Side-chain chemistry of a minibinder against an archaeal C2H2-type domain protein

A site made of an exposed β-strand beside a helical surface poses two chemical problems at once. The strand offers backbone groups that need hydrogen-bonding partners, while the surrounding nonpolar side chains, interspersed with charged ones, call for a surface of matching shape and polarity. The target here is a C2H2-type domain-containing protein from a Thermoprotei archaeon, and the binder is a 64-residue miniprotein. All structures and binding effects described below are computed, and none is measured.

Target sequence: MMNTYIRLQNLEEHLNELERLGLIEVFKNKSLTIFTTRFTGKRFIVGNVKCPYCGEELEVFIVKRPAIGRYTVEQDVSHFKSHMDLKHKEEFERAWIRLVREPYQQGSWHIVKRYVCQKCGFKSRRYTDVLVHIITKHKFALY

Starting binder sequence: MSREIINVGDIEVILIRGEEDGVEYAILDIFYPDGTIKLVFLPLDHPRAREIFETMVRELREAQ

A model of the two together, with the target as the first chain:
């Protein structure tokens, strides 16, 4: 019987082989790792998410962004964000995103704003991080 | 474009296949229980990429 740990090692070995062969590059940002071909300065549509309120299809992209000494690669959900802000802001936020004010870290007097996914408690200082989380984790699935 | 969900224990893999400008591609969205996400975007026009991709998918399905 093959356990989950062994199966995960096989998957990682295959991704490493693709990278070794120069067939993909690896980009990491927090909890997101992207394995893709070389590209520069471009957005690529990687799928659509359907608005649960009106059915509009909203493009999701991969974007390579400059950073100090390298590039980062992120999912870009700006079309989803703009649509929700314009058409469904109150409904979406009531169901999915709560703003909290809390110490920067335990014991800190510095209070910061954080956005919290109301389904599971994932939080970030960046609203868009919570949106990406919601789309990918909670079945606003790409297609 | 096609979409398949493969569950391996607590890990969810969403496999998406499509074609752009005559080039077939694959997307793997891999969701780990610790909240880690890996997104793989792989054009399948290179024979080795296709071979490795097909092996990955076969192994994931077998582990399901």

In the starting model, the binder's fourth strand pairs with the target backbone at Ser31, Thr33 and Phe35. The binder's helix lies against target His14, Leu18, Leu21 and Leu23, and its other strands reach target Val46, Lys139 and Tyr143. Each candidate carries one substitution in the binder and is compared with the baseline, the best design up to that point.

The first candidate changes glutamate 59 to glutamine, and predicted binding is on a par with the baseline. This helix residue packs against target His14 and hydrogen-bonds to it in either form. A neutral amide evidently serves as well as a carboxylate, so Glu59 stays.

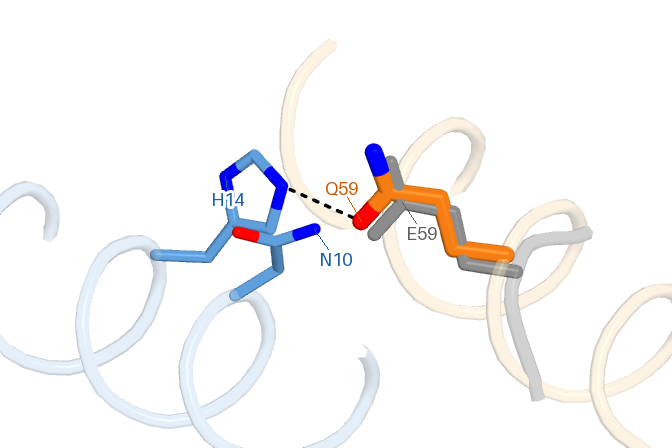
Glutamate 59 to glutamine near target Asn10 and His14, with the old side chain in gray, the new one in orange and target residues in blue. In every panel, a dashed line is a polar contact in that particular model; the description keeps to bonds found in a majority of the models.

Consider isoleucine 27 to valine, which leaves modelled binding essentially unchanged. On the third strand, isoleucine rests against target Val46, whereas valine, a carbon shorter, makes no persistent contact. That contact seems to contribute little in this setting, and the substitution is not adopted.

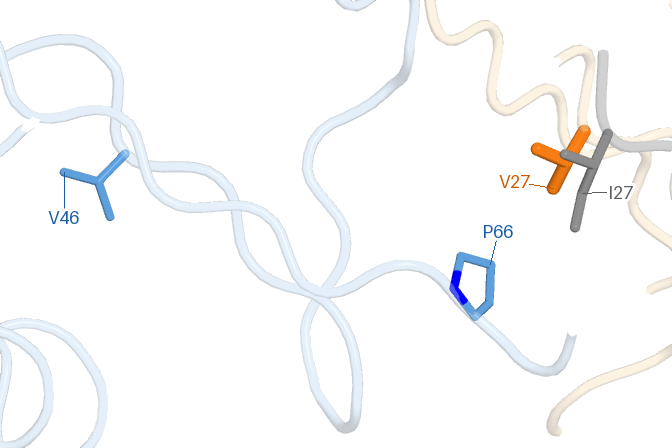
Isoleucine 27 to valine, with target Val46 and Pro66.

When it comes to proline 43 to leucine, predicted binding improves greatly. Proline, on the fourth strand, only packs against target Thr37. Leucine forms a backbone hydrogen bond to that residue, and binder Phe41 gains a backbone pairing with it too. Proline lacks an amide hydrogen and restricts the chain's geometry, so its removal probably lets the strand pair further along the target. This candidate becomes the baseline.

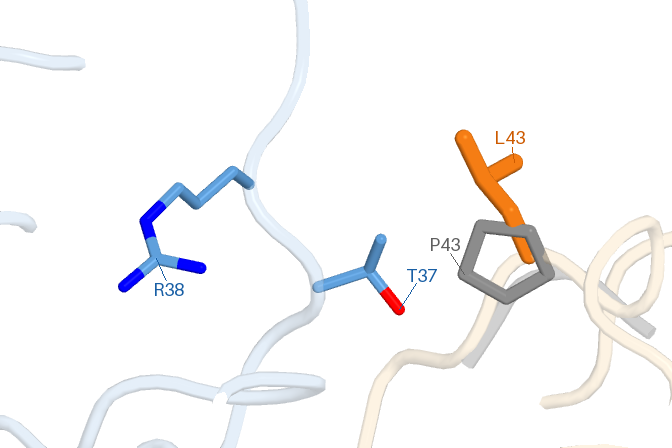
Proline 43 to leucine, with target Thr37 and Arg38.

For aspartate 29 to asparagine, the prediction is flat. The third-strand aspartate only grazes target Leu142, and asparagine grazes both Leu142 and Val46, while binder Tyr32 loses contact with target Leu8. So marginal a position appears indifferent to the loss of charge, and Asp29 is kept.

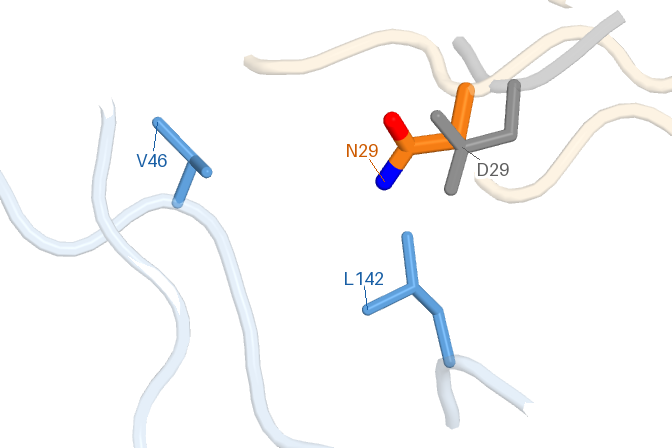
Aspartate 29 to asparagine, with target Val46 and Leu142.

The computed effect of phenylalanine 41 to histidine is unfavorable. Both residues pair with the backbone of target Phe35 and Thr37. Phenylalanine also packs against target Thr36, Phe44 and Ile62, which histidine exchanges for a backbone hydrogen bond to Thr36 and contact with Ile68. Binder Arg3 and Tyr25 lose their packing as well. The polar imidazole is probably a poor match for this largely nonpolar patch, and Phe41 remains.

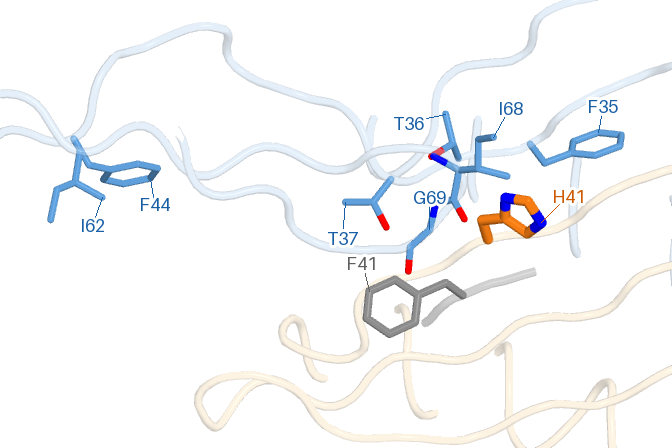
Phenylalanine 41 to histidine, with target Phe35, Thr36, Thr37, Phe44, Ile62, Ile68 and Gly69.

Examining threonine 55 to phenylalanine gives predicted parity with the baseline. From the helix, threonine just brushes target His14, whereas the aromatic ring packs against it, and binder Leu43 gains contact with target Phe44. The added contact brings no evident benefit, so the threonine is retained.

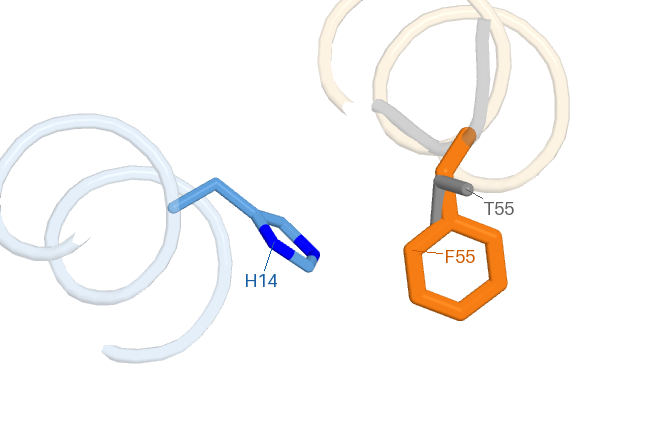
Threonine 55 to phenylalanine, with target His14.

Take arginine 3 to serine, which weakens predicted binding. The long first-strand arginine lies against target Tyr143, and serine holds no lasting contact. The binder shifts, gaining contacts with target Leu32 and Pro66 but losing those of its Ile16, Tyr25 and Ile27 with target Tyr143, Phe44 and Val46, respectively. Arginine may therefore help hold this side of the sheet in place, and it is kept.

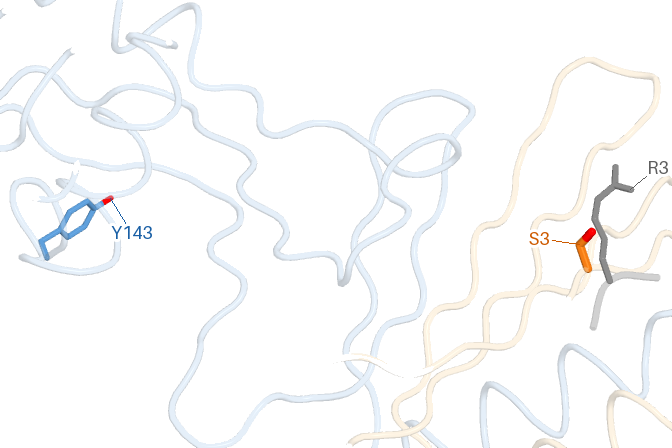
Arginine 3 to serine, with target Tyr143.

With tyrosine 32 to leucine, modelled binding stays where it was. The third-strand tyrosine packs against target Leu8, a contact leucine does not maintain, and binder Ile16 leaves target Tyr143. Meanwhile binder Phe31, Gly35 and Leu43 pick up contacts with target Lys139, Lys137 and Phe44, respectively. These changes may offset one another, and the baseline stands.

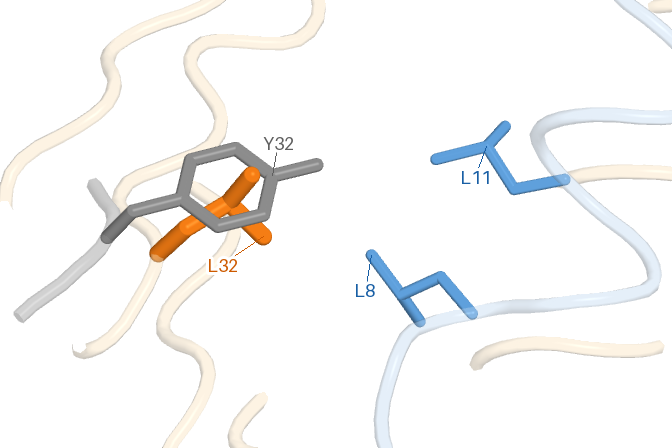
Tyrosine 32 to leucine, with target Leu8 and Leu11.

For leucine 43 to isoleucine, computed binding is level. Isoleucine packs against target Thr37 and Phe39 in place of leucine's backbone hydrogen bond to Thr37, and binder Phe41 adds contact with target Val46. That particular bond thus seems dispensable, suggesting that the earlier gain owes more to removing proline than to leucine's exact shape. Leu43 is carried forward.

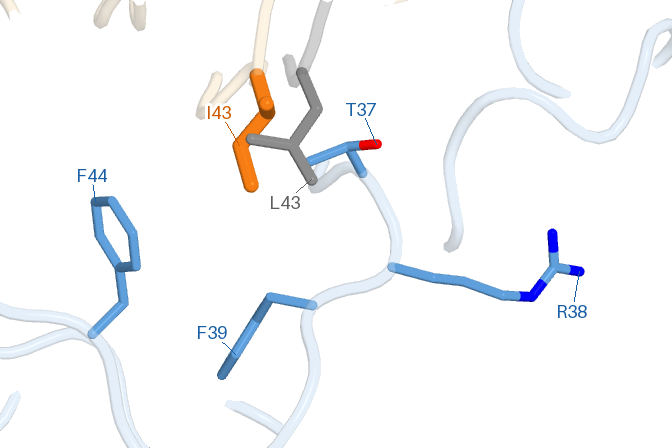
Leucine 43 to isoleucine, with target Thr37, Arg38, Phe39 and Phe44.

The predicted effect of phenylalanine 41 to leucine is neutral. Leucine preserves the backbone pairing and the packing on target Thr36 and Phe44, though not on Ile62. Binder Leu43 trades its hydrogen bond for contact with target Phe44, and binder Ile16 leaves target Tyr143. Set beside histidine, this suggests that nonpolar character matters more here than an aromatic ring. The baseline keeps Phe41.

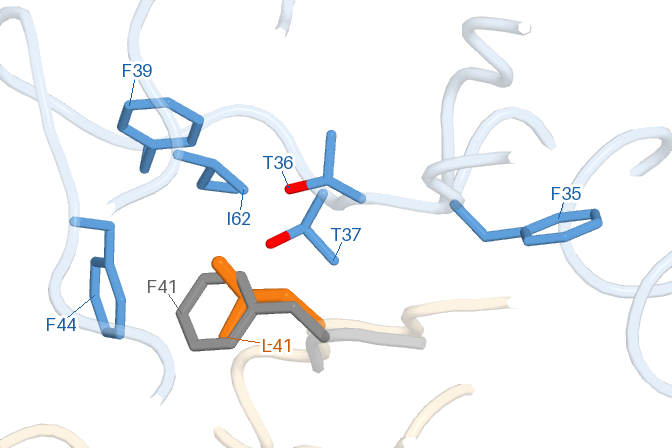
Phenylalanine 41 to leucine, with target Phe35, Thr36, Thr37, Phe39, Phe44 and Ile62.

Isoleucine 27 to valine is examined again, now alongside Leu43, and the result is a predicted gain over the baseline. This time valine keeps the contact with target Val46. Binder Met1 packs against target Ile45, binder Tyr25 hydrogen-bonds to the Ile45 backbone, and binder Phe31 meets target Leu142, although binder Ile16 loses target Tyr143. Perhaps the smaller side chain lets the sheet settle closer once the strand pairing is extended, which would explain why the same substitution was neutral alongside Pro43. This candidate becomes the baseline.

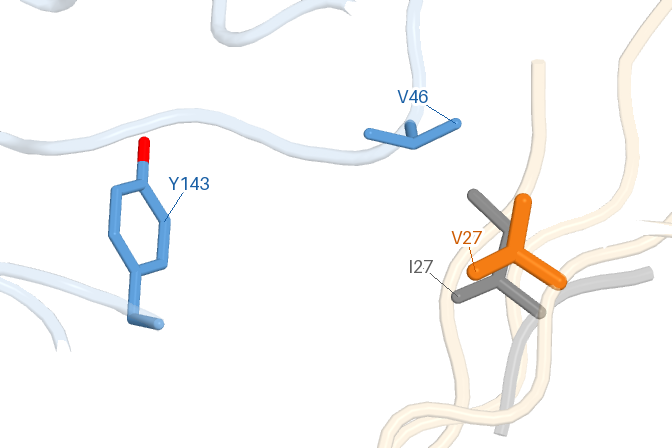
Isoleucine 27 to valine, with target Val46 and Tyr143.

Consider leucine 39 to alanine, which greatly weakens predicted binding. This fourth-strand residue still pairs with the backbone of target Thr33 and Phe35, but a methyl group cannot reproduce leucine's packing on target Ile34 and Gln75. The binder moves, and its Met1, Arg3 and Val8 lose their contacts. Backbone pairing alone appears insufficient to seat the strand, and Leu39 stays.

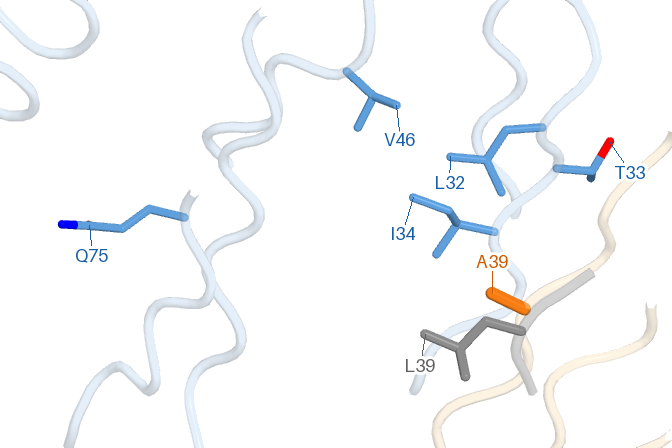
Leucine 39 to alanine, with target Leu32, Thr33, Ile34, Val46 and Gln75.

As for isoleucine 37 to threonine, modelled binding holds steady. Backbone pairing with target Ser31 and Thr33 persists, while packing on target Leu32 and Thr136 gives way to an added hydrogen bond to the Ser31 backbone. Both residues are β-branched and suit a strand, and the polar contact may compensate for the lost packing. Ile37 is retained.

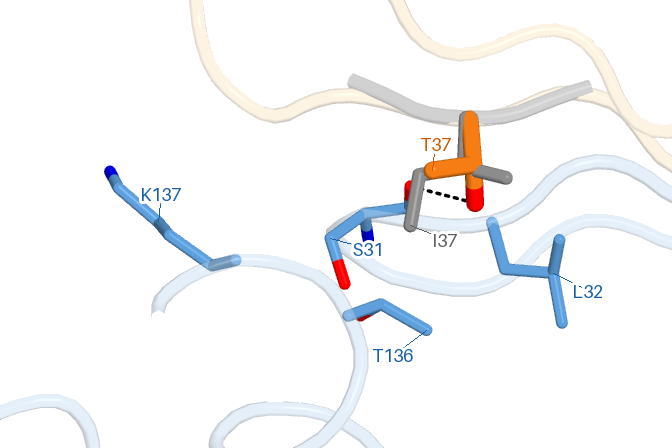
Isoleucine 37 to threonine, with target Ser31, Leu32, Thr136 and Lys137.

For methionine 1 to aspartate, predicted binding is sharply down. The flexible terminal methionine lies on target Ile45, whereas aspartate finds no stable partner. Binder Tyr25 also loses its hydrogen bond to Ile45, and binder Val8 and Ile11 rearrange their contacts. A short, charged side chain is presumably ill suited to this nonpolar spot, so Met1 is kept.

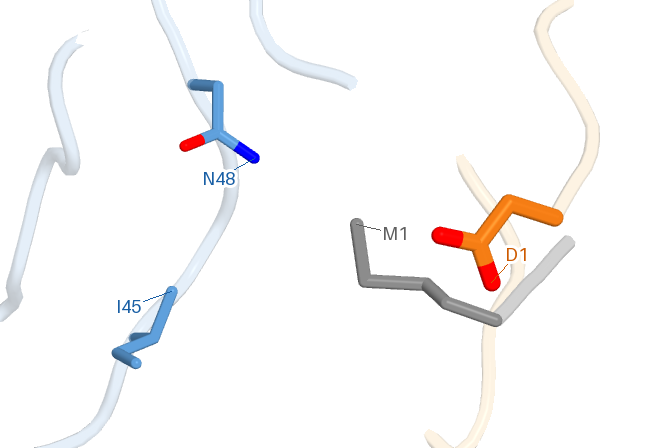
Methionine 1 to aspartate, with target Ile45 and Asn48.

The computed effect of alanine 49 to lysine is unfavorable. In the helix, alanine only skims target Leu18 and Leu23. Lysine packs against Leu23 and hydrogen-bonds to target Thr37, while binder Met56 gains target Leu15 and binder Thr55 loses target His14. These contacts do not readily explain the loss, although placing a large, charged group beside the leucines may be costly. Ala49 remains.

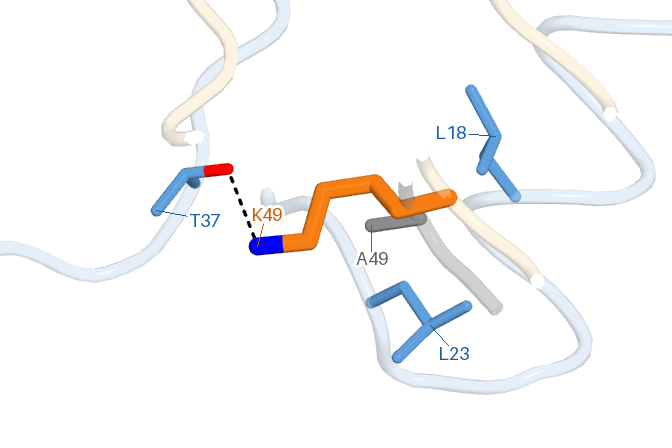
Alanine 49 to lysine, with target Leu18, Leu23 and Thr37.

Examining isoleucine 14 to valine yields predicted parity with the baseline. The second-strand isoleucine makes only glancing contact with target Tyr143, and valine makes none that lasts. There seems to be little to lose here, and the baseline is unchanged.

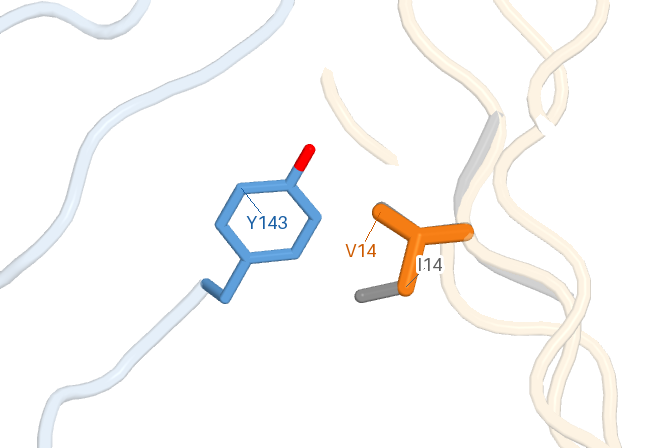
Isoleucine 14 to valine, with target Tyr143.

Take leucine 39 to tyrosine, which is predicted to hurt binding severely. Tyrosine keeps the backbone pairing and the packing on target Ile34 and Gln75, reaches target Leu32 and Leu142, and hydrogen-bonds to Gln75. However, binder Met1 and Tyr25 both lose target Ile45, and binder Thr55 loses target His14. The larger ring may prop the sheet away from its other contacts. Together with alanine, this points to a position selective for size, and Leu39 is retained.

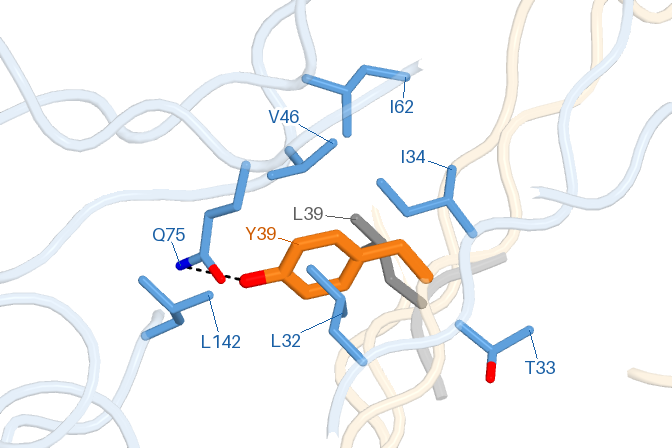
Leucine 39 to tyrosine, with target Leu32, Thr33, Ile34, Val46, Ile62, Gln75 and Leu142.

When it comes to glutamate 12 to lysine, modelled binding is about the same. The binder's second-strand glutamate forms a salt bridge with target Lys139, whereas lysine merely brushes target Leu142, and binder Thr55 loses target His14. Salt bridges exposed to water often contribute little, which may be the case here. The glutamate stays.

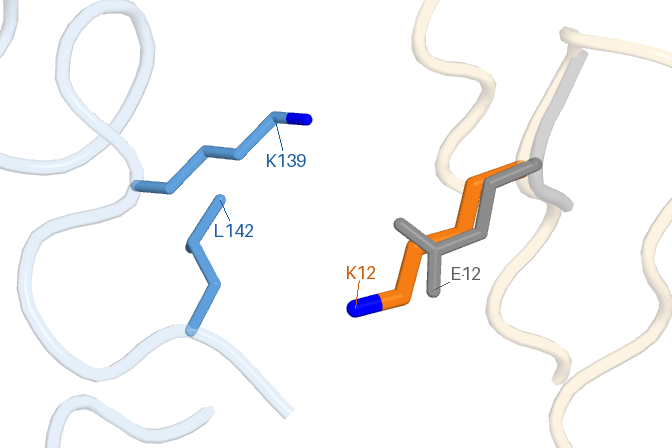
Glutamate 12 to lysine, with target Lys139 and Leu142.

The best design overall combines proline 43 to leucine with isoleucine 27 to valine. Its interface is modelled with confidence, and it is predicted to bind far better than the starting design.

Final binder sequence: MSREIINVGDIEVILIRGEEDGVEYAVLDIFYPDGTIKLVFLLLDHPRAREIFETMVRELREAQ

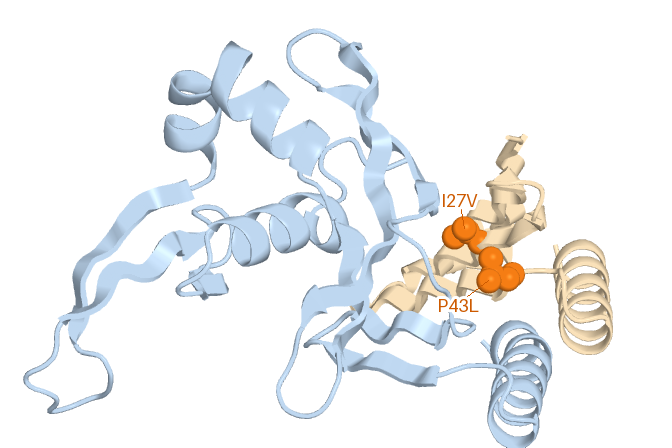
The final complex, with the target in pale blue, the binder in pale orange and the side chains that differ from the start as orange spheres.

The predictions favor a binder whose fourth strand pairs with the target from Ser31 through Thr37. On that strand, they favor a medium-sized aliphatic residue at position 39 against target Ile34, phenylalanine or leucine at 41 against target Phe44, and leucine or isoleucine at 43. Elsewhere they favor methionine at binder position 1 on target Ile45, arginine at 3 on target Tyr143 and, with Leu43 present, valine at 27 on target Val46. Binder positions 12, 14, 29, 32, 37, 55 and 59 tolerate the substitutions tried. The models argue against proline at 43, a much smaller or larger side chain at 39, histidine at 41, aspartate at 1, serine at 3 and lysine at 49. Overall, they favor extended backbone pairing supported by well-fitted nonpolar side chains over simply adding contacts.